Biochemist: The target is a YraN family protein from a Bacteroidota bacterium: MGPYGEALAAAYLRTQGYRLLFQNWRSGPHEIDLIAWHQGELAFIEVRTVSAHAPSPPETSIGPSKQAALHRAIQHFLQENPAYSALPARIDIVAIRLTHPPEVVLLPDAFR

The starting minibinder is: MAKKYISKEEIIQFIKEFEEEIKEELEKLADEIFEKKIKIFKFGNGNYLFGEDDDGEIYPQRSKKERRAYIKHIRKVLKLLKKLL

Modelled complex:
Amino acid sequence: MGPYGEALAAAYLRTQGYRLLFQNWRSGPHEIDLIAWHQGELAFIEVRTVSAHAPSPPETSIGPSKQAALHRAIQHFLQENPAYSALPARIDIVAIRLTHPPEVVLLPDAFR
Amino acid sequence: MAKKYISKEEIIQFIKEFEEEIKEELEKLADEIFEKKIKIFKFGNGNYLFGEDDDGEIYPQRSKKERRAYIKHIRKVLKLLKKLL
């Protein structure tokens, strides 16, 4: 389920002018689903995927615990990849529901 | 927030575009002189390598390691997209 959502997200983002740089980045406890360049910014992208019959929409806000974890992962990414550390950056959410046809919602600059 | 449905026709188009992109990325991986499309920009304390596309848009260049990882990722994406057809 998650791999299909991530594949659809990668494909959809490309049509929206995103240039993917890193995919499924992991270092220790840190994970970032996608990292891309879009409209002059480094976009750190969280992909949310739900099944067709999930009771709530996939675009619901990310809770404070997940937000904090993503911020720590981003800081760790920039420490390991200092060539990217001075670039302007934001966080985006791509929400996928695996209906037929699949649904996608893109939320640029979703939280800080 | 605007919801978008992804049709089978769009998935077919995604597959075609990714297949072409793999070809382009493999050429860049092999091409020692592609630096003509690379610009050096200064941000903060560093110099950054940027590429320029045919429309004149600039973007950070992938290192060779990042490019190999990207090609591997796109091949996985293609397998999954084909299963959605």

Where do they meet?

Structural biologist: The binder's helices cover the target's first helix, its N-terminal loop pairs with the strand around target Val104, and its strands reach target Arg19, Trp37 and Ala83. The structures and binding effects here are computed, not measured. Each design modifies the best so far, the baseline.

Biochemist: What do Lys4Val and Arg62Leu do to the binder?

Structural biologist: They make it a far poorer predicted binder. Val4 keeps the backbone hydrogen bond to target Val104. Leu62 rests against target Phe22 but loses arginine's hydrogen bond to the target's Leu20 backbone, a plausible cost.

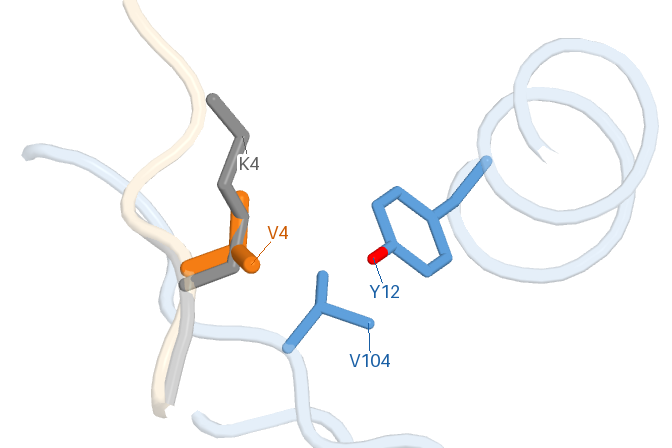
Lys4Val is shown with the old side chain gray, the new one orange, and target Tyr12 and Val104 blue. Here and below, any dashes link polar atoms that lie close in one sampled model; some don't hold up in repeat predictions, and the text doesn't count them.

Biochemist: And Lys4Val with Ala2Asn and Tyr48Ile?

Structural biologist: That comes out ahead in the prediction and becomes the baseline. Ile48, on a strand, gives up a hydrogen bond to the target's Ala83 backbone but adds target Leu87 to its contacts with Ala83 and Tyr84. Branched hydrocarbon may suit that nonpolar patch, though no change is isolated. Position 2 still only grazes the target.

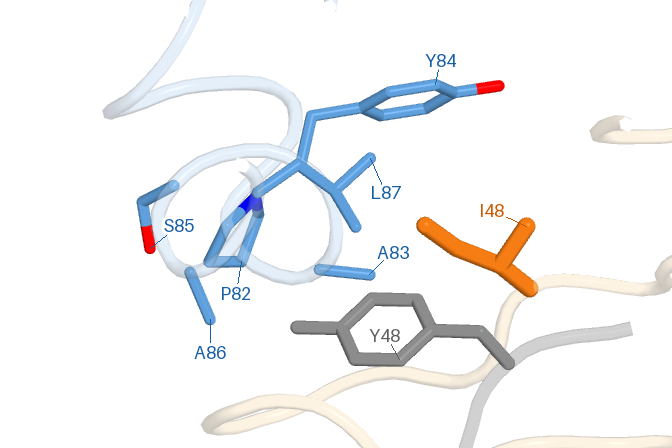
Tyr48Ile is shown with target Ala83, Tyr84 and Leu87.

Biochemist: What about Phe18Glu, Phe43Tyr and Pro60Trp?

Structural biologist: The modelled interaction gets much weaker, with no reliable placement. In the baseline, Phe18 meets target Ala11, Phe43 meets target Leu87, and Pro60 fits against target Leu21 and Trp37. Added charge, polarity or bulk could disrupt this packing.

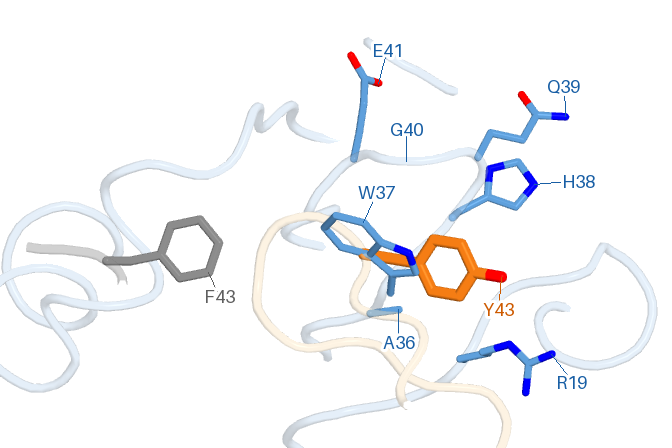
Phe43Tyr is overlaid on the baseline pose, with target Arg19 and Trp37.

Biochemist: Lys3Ser, Ile6Leu and Lys83Glu?

Structural biologist: They are predicted to diminish binding sharply. Ser3 replaces a salt bridge to target Glu103 with a hydrogen bond and loses target Val105, which may matter. Leu6 keeps its contacts and adds target Tyr12, while Glu83 gains a hydrogen bond to target Tyr4.

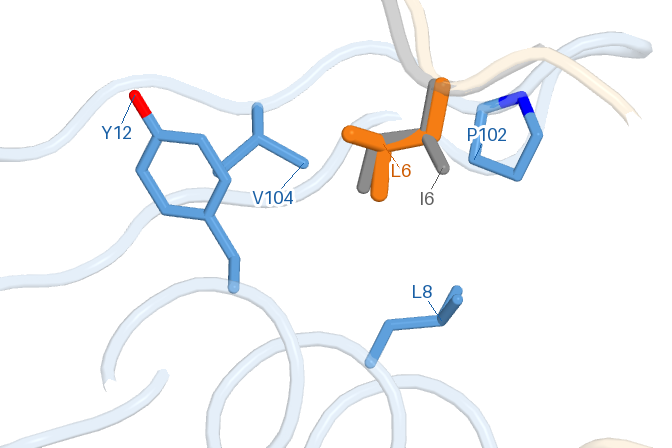
Ile6Leu is shown with target Tyr12, Pro102 and Val104.

Biochemist: How do Arg62Phe and Tyr70Phe fare?

Structural biologist: They fall far behind in the prediction, leaving the pose uncertain. Phenylalanine's side chain cannot reproduce Arg62's hydrogen bond, and it lacks the hydroxyl of Tyr70, which lies against target Leu20 and Gln23. Either loss could contribute.

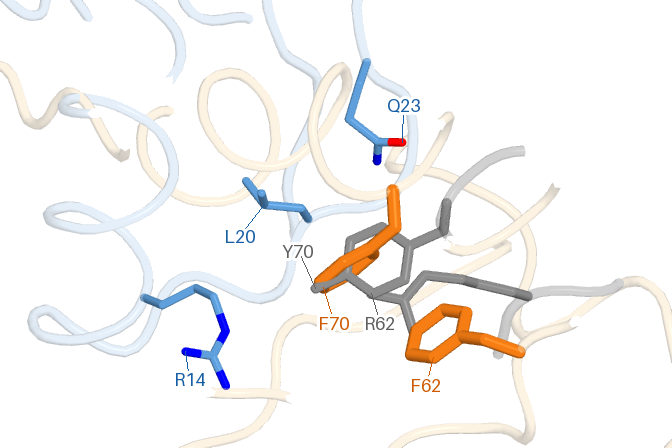
Arg62Phe and Tyr70Phe are overlaid on the baseline pose, with target Leu20 and Gln23.

Biochemist: Ile6Phe with Leu80Gln?

Structural biologist: This is a much poorer predicted binder, without a trustworthy pose. A ring may crowd Ile6's place beside target Val104, and polar glutamine may not suit Leu80's seat on target Pro3, Tyr4 and Ala7.

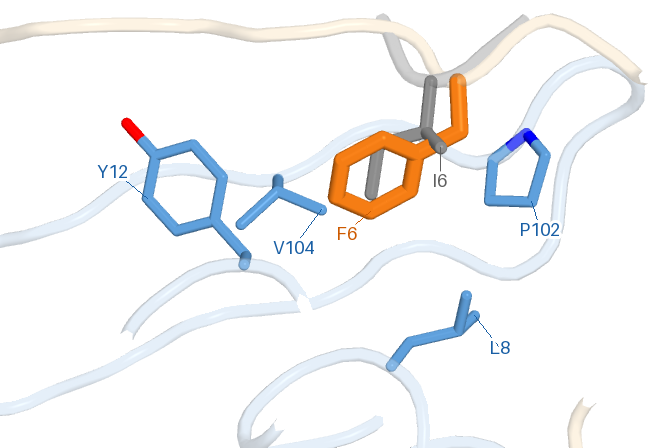
Ile6Phe is shown with target Leu8, Tyr12 and Val104.

Biochemist: What of Met1Leu, Pro60Arg and Glu66Gln?

Structural biologist: Predicted binding drops steeply, and the new contacts are unclear. Ordinarily Met1 touches target Val105 and Leu107, and Glu66 touches target Phe22. A long, charged arginine might fit badly where proline meets target Leu21 and Trp37.

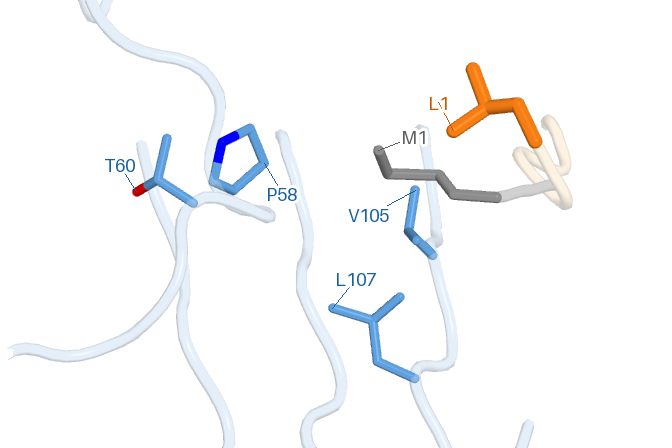
Met1Leu is shown with target Val105 and Leu107.

Biochemist: His73Trp and Val77Ala?

Structural biologist: The modelled interaction gets stronger, and both join the baseline. On the binder's third helix, Trp73 keeps histidine's contact with target Gln23 and extends to Glu6 and Ala10. Ala77, a turn along, still touches target Ala7. The broad ring may cover more surface while alanine makes room, but their contributions aren't separated here.

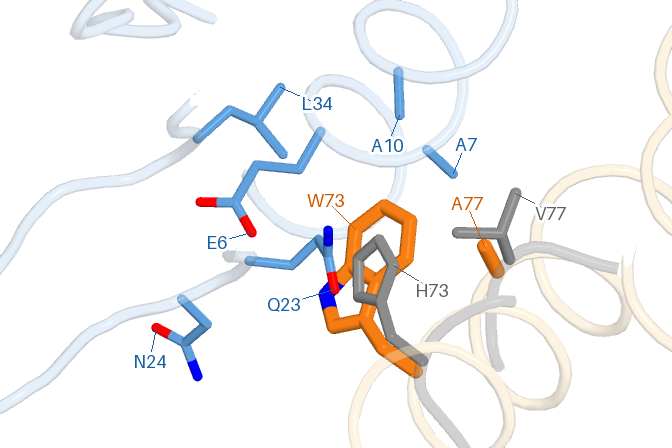
His73Trp and Val77Ala are shown with target Glu6, Ala7, Ala10 and Gln23.

Biochemist: How about Tyr5Lys, Gly46Lys and Lys83Glu?

Structural biologist: Predicted binding is about the same, so the baseline stays. Lys46 reaches target Pro82 and Ala83, and Glu83 hydrogen-bonds to target Tyr4, but position 5 loses target Glu103 and Ile48 loses target Tyr84. Gains and losses may cancel.

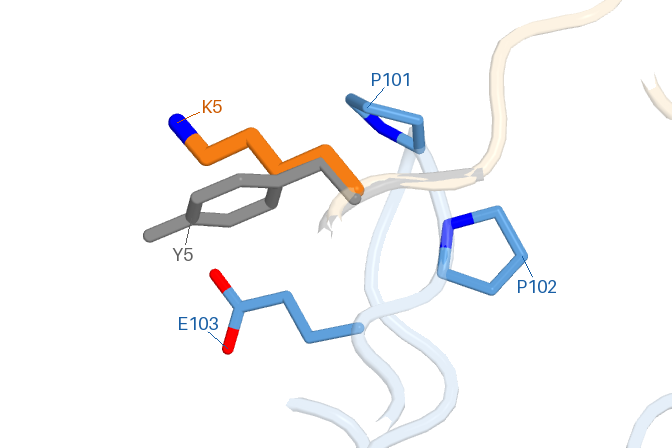
Tyr5Lys is shown with target Pro101 and Glu103.

Biochemist: Asp53Arg with Glu66Arg?

Structural biologist: The pair comes out far behind in the prediction, with no dependable pose. Asp53 forms a salt bridge with target Arg19, so reversing its charge could cause repulsion. Glu66's packing against target Phe22 may also suffer.

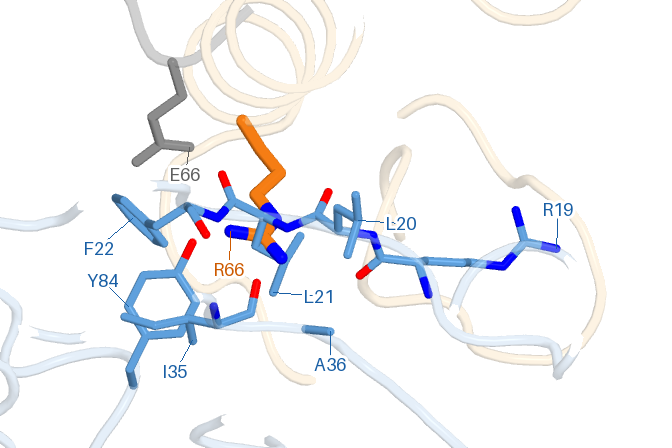
Glu66Arg is overlaid on the baseline pose, with target Phe22 and Tyr84.

Biochemist: And Lys3Ser with Tyr70Asp?

Structural biologist: The modelled interaction is far weaker and its geometry unresolved. Serine cannot make Lys3's salt bridge to target Glu103, and short, charged aspartate probably cannot replace a ring against target Leu20 and Gln23.

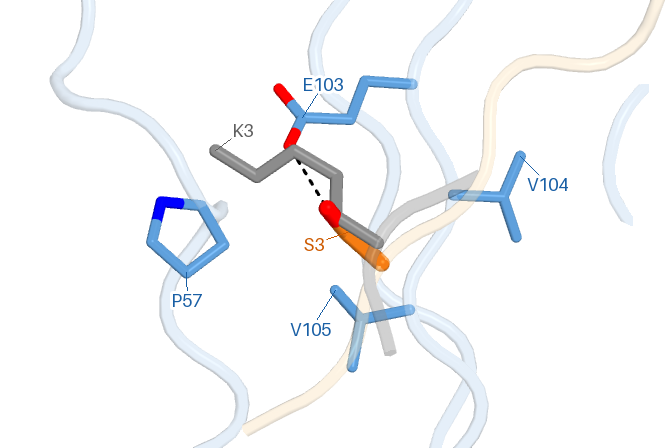
Lys3Ser is shown with target Glu103 and Val105.

Biochemist: What happens with Glu66Tyr and Trp73His?

Structural biologist: They are predicted to diminish binding. Tyr66 keeps target Phe22 and adds Trp25 and Asn81. His73 hydrogen-bonds to target Asn24 and the Gln23 backbone but loses Glu6 and Ala10. Tryptophan's coverage may be worth more than those bonds, although the binder's strands also lose contacts around target Ala83.

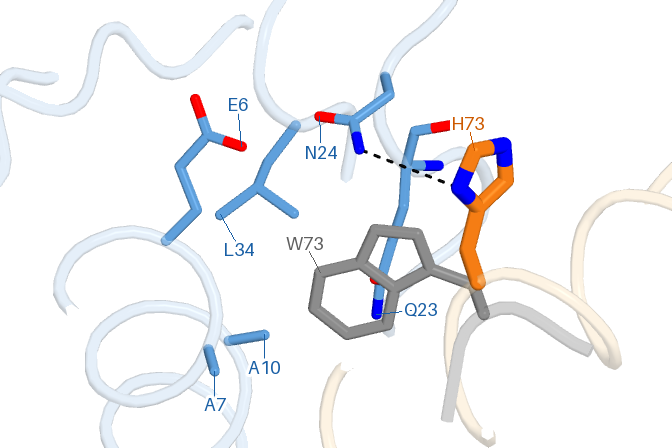
Trp73His is shown with target Glu6, Ala10, Gln23 and Asn24.

Biochemist: Gly46Gln and Lys83Glu?

Structural biologist: They come out roughly level in the prediction, and neither is kept. Gln46 reaches target Pro82 and Ala83, where glycine only brushes Ala83, and Glu83 again hydrogen-bonds to target Tyr4. These additions seem to bring little.

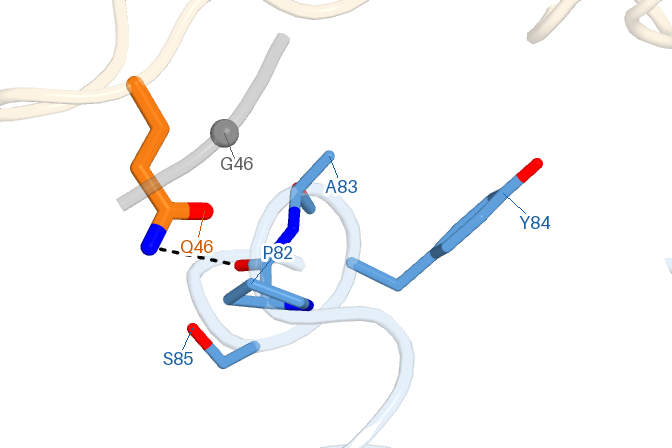
Gly46Gln is shown near target Pro82 and Ala83, with the baseline overlaid on the new pose.

Biochemist: What about Asn47Phe and Leu81His?

Structural biologist: That design is a far poorer predicted binder and cannot be placed reliably. Asn47 hardly reaches the target, whereas Leu81 lies against target Ala7 and Leu8, a nonpolar surface that may disfavor histidine.

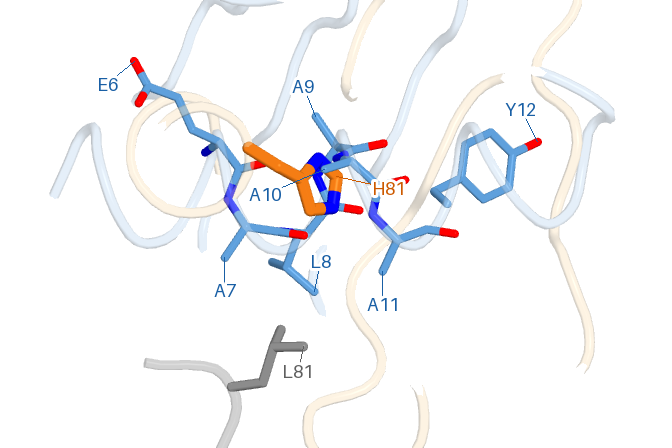
Leu81His is overlaid on the baseline pose, with target Ala7 and Leu8.

Biochemist: Tyr59Asp, Arg62Tyr and Leu84Lys?

Structural biologist: Expected binding falls greatly, with no convincing arrangement. Charges replace Tyr59, against target Arg19 and Trp37, and Leu84, against target Tyr4 and Leu8. Losing that packing or Arg62's hydrogen bond could be responsible.

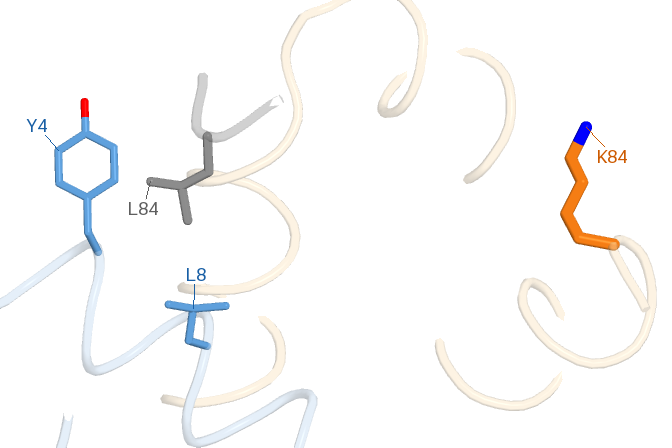
Leu84Lys is overlaid on the baseline pose, with target Tyr4 and Leu8.

Biochemist: How do Val4Met, Asn47Phe and Tyr70Val compare?

Structural biologist: They land far behind in the prediction, with the pose in doubt. Valine may be too short to span target Leu20 and Gln23 as Tyr70 does. Extra bulk beside target Tyr12 or Ala83 could also interfere.

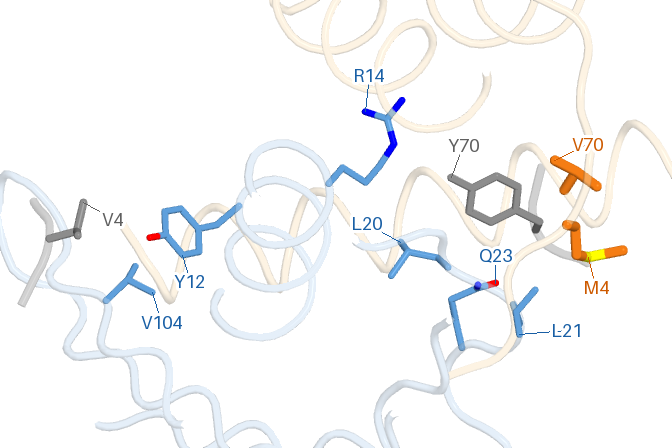
Val4Met and Tyr70Val are overlaid on the baseline pose, with target Tyr12, Leu20 and Gln23.

Biochemist: Val4Leu, Ile11Thr and Phe43Leu?

Structural biologist: The modelled interaction gets much weaker, leaving no clear pose. Val4 touches target Tyr12, and Phe43 covers target Ala83, Ala86 and Leu87; leucine may fit either place less well. Ile11 scarcely meets the target, so threonine might instead disturb the binder's fold.

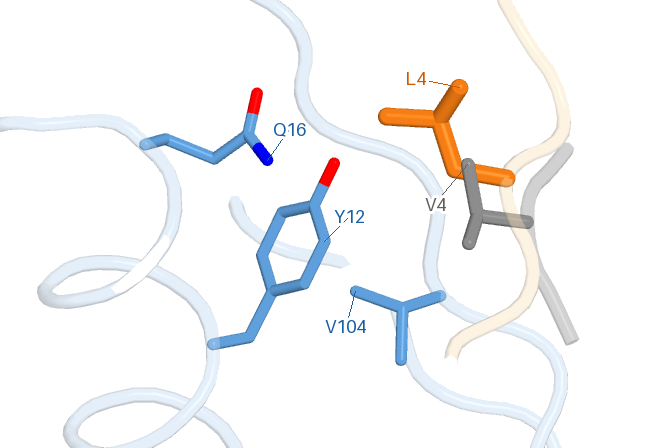
Val4Leu is shown with target Tyr12 and Val104.

Biochemist: And Val4Ser, Tyr5Ile and Asp53Asn?

Structural biologist: Predicted binding is essentially unchanged, and the baseline stands. Ser4 keeps the backbone pairing and adds a hydrogen bond to target Tyr12, while Ile5 retains target Pro101 and Glu103. Asn53 loses the salt bridge to target Arg19, perhaps offset by Asn2's new backbone bond to target Leu106.

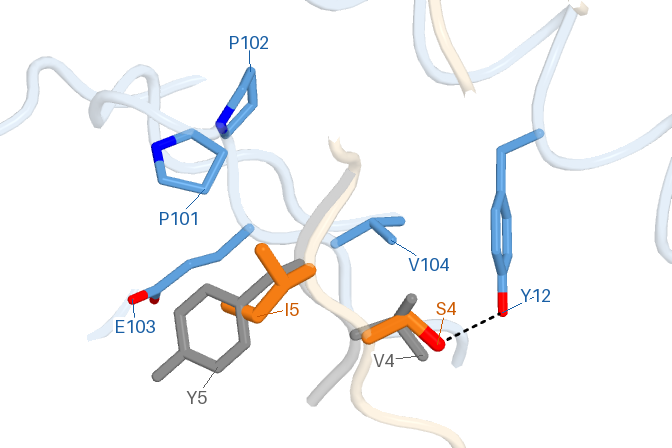
Val4Ser and Tyr5Ile are shown with target Tyr12, Pro101 and Glu103.

Biochemist: Which design is best overall?

Structural biologist: The one carrying Ala2Asn, Lys4Val, Tyr48Ile, His73Trp and Val77Ala, a far better predicted binder than the start: MNKVYISKEEIIQFIKEFEEEIKEELEKLADEIFEKKIKIFKFGNGNILFGEDDDGEIYPQRSKKERRAYIKWIRKALKLLKKLL

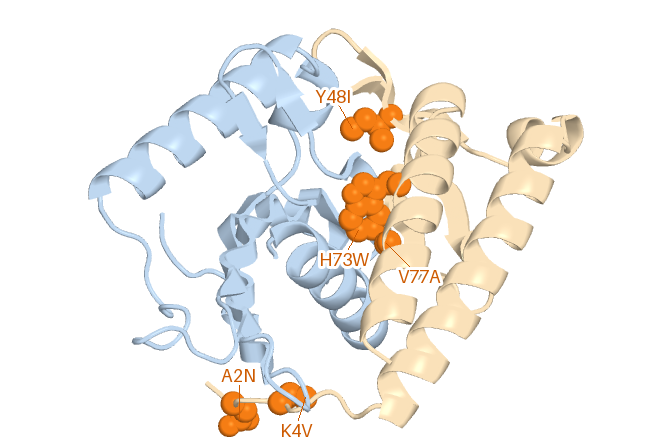
The final complex shows the target pale blue, the binder pale orange and the changed side chains as orange spheres.

Biochemist: So what does this target want from a binder?

Structural biologist: The predictions favor nonpolar coverage of its first helix: binder Phe14 and Phe18, large Trp73 beside small Ala77, and leucines at 80, 81 and 84. They also favor Phe43 and Ile48 against target Leu87, compact Pro60 against target Trp37, and backbone pairing through binder positions 4 and 6.

They favor keeping binder Lys3 for its salt bridge, Arg62 for its hydrogen bond and Tyr70 for its packing, and avoiding new charge or polarity at the nonpolar contacts. Binder positions 5, 46 and 83 appear more tolerant. Because the changes come in groups, each single-residue preference remains an inference.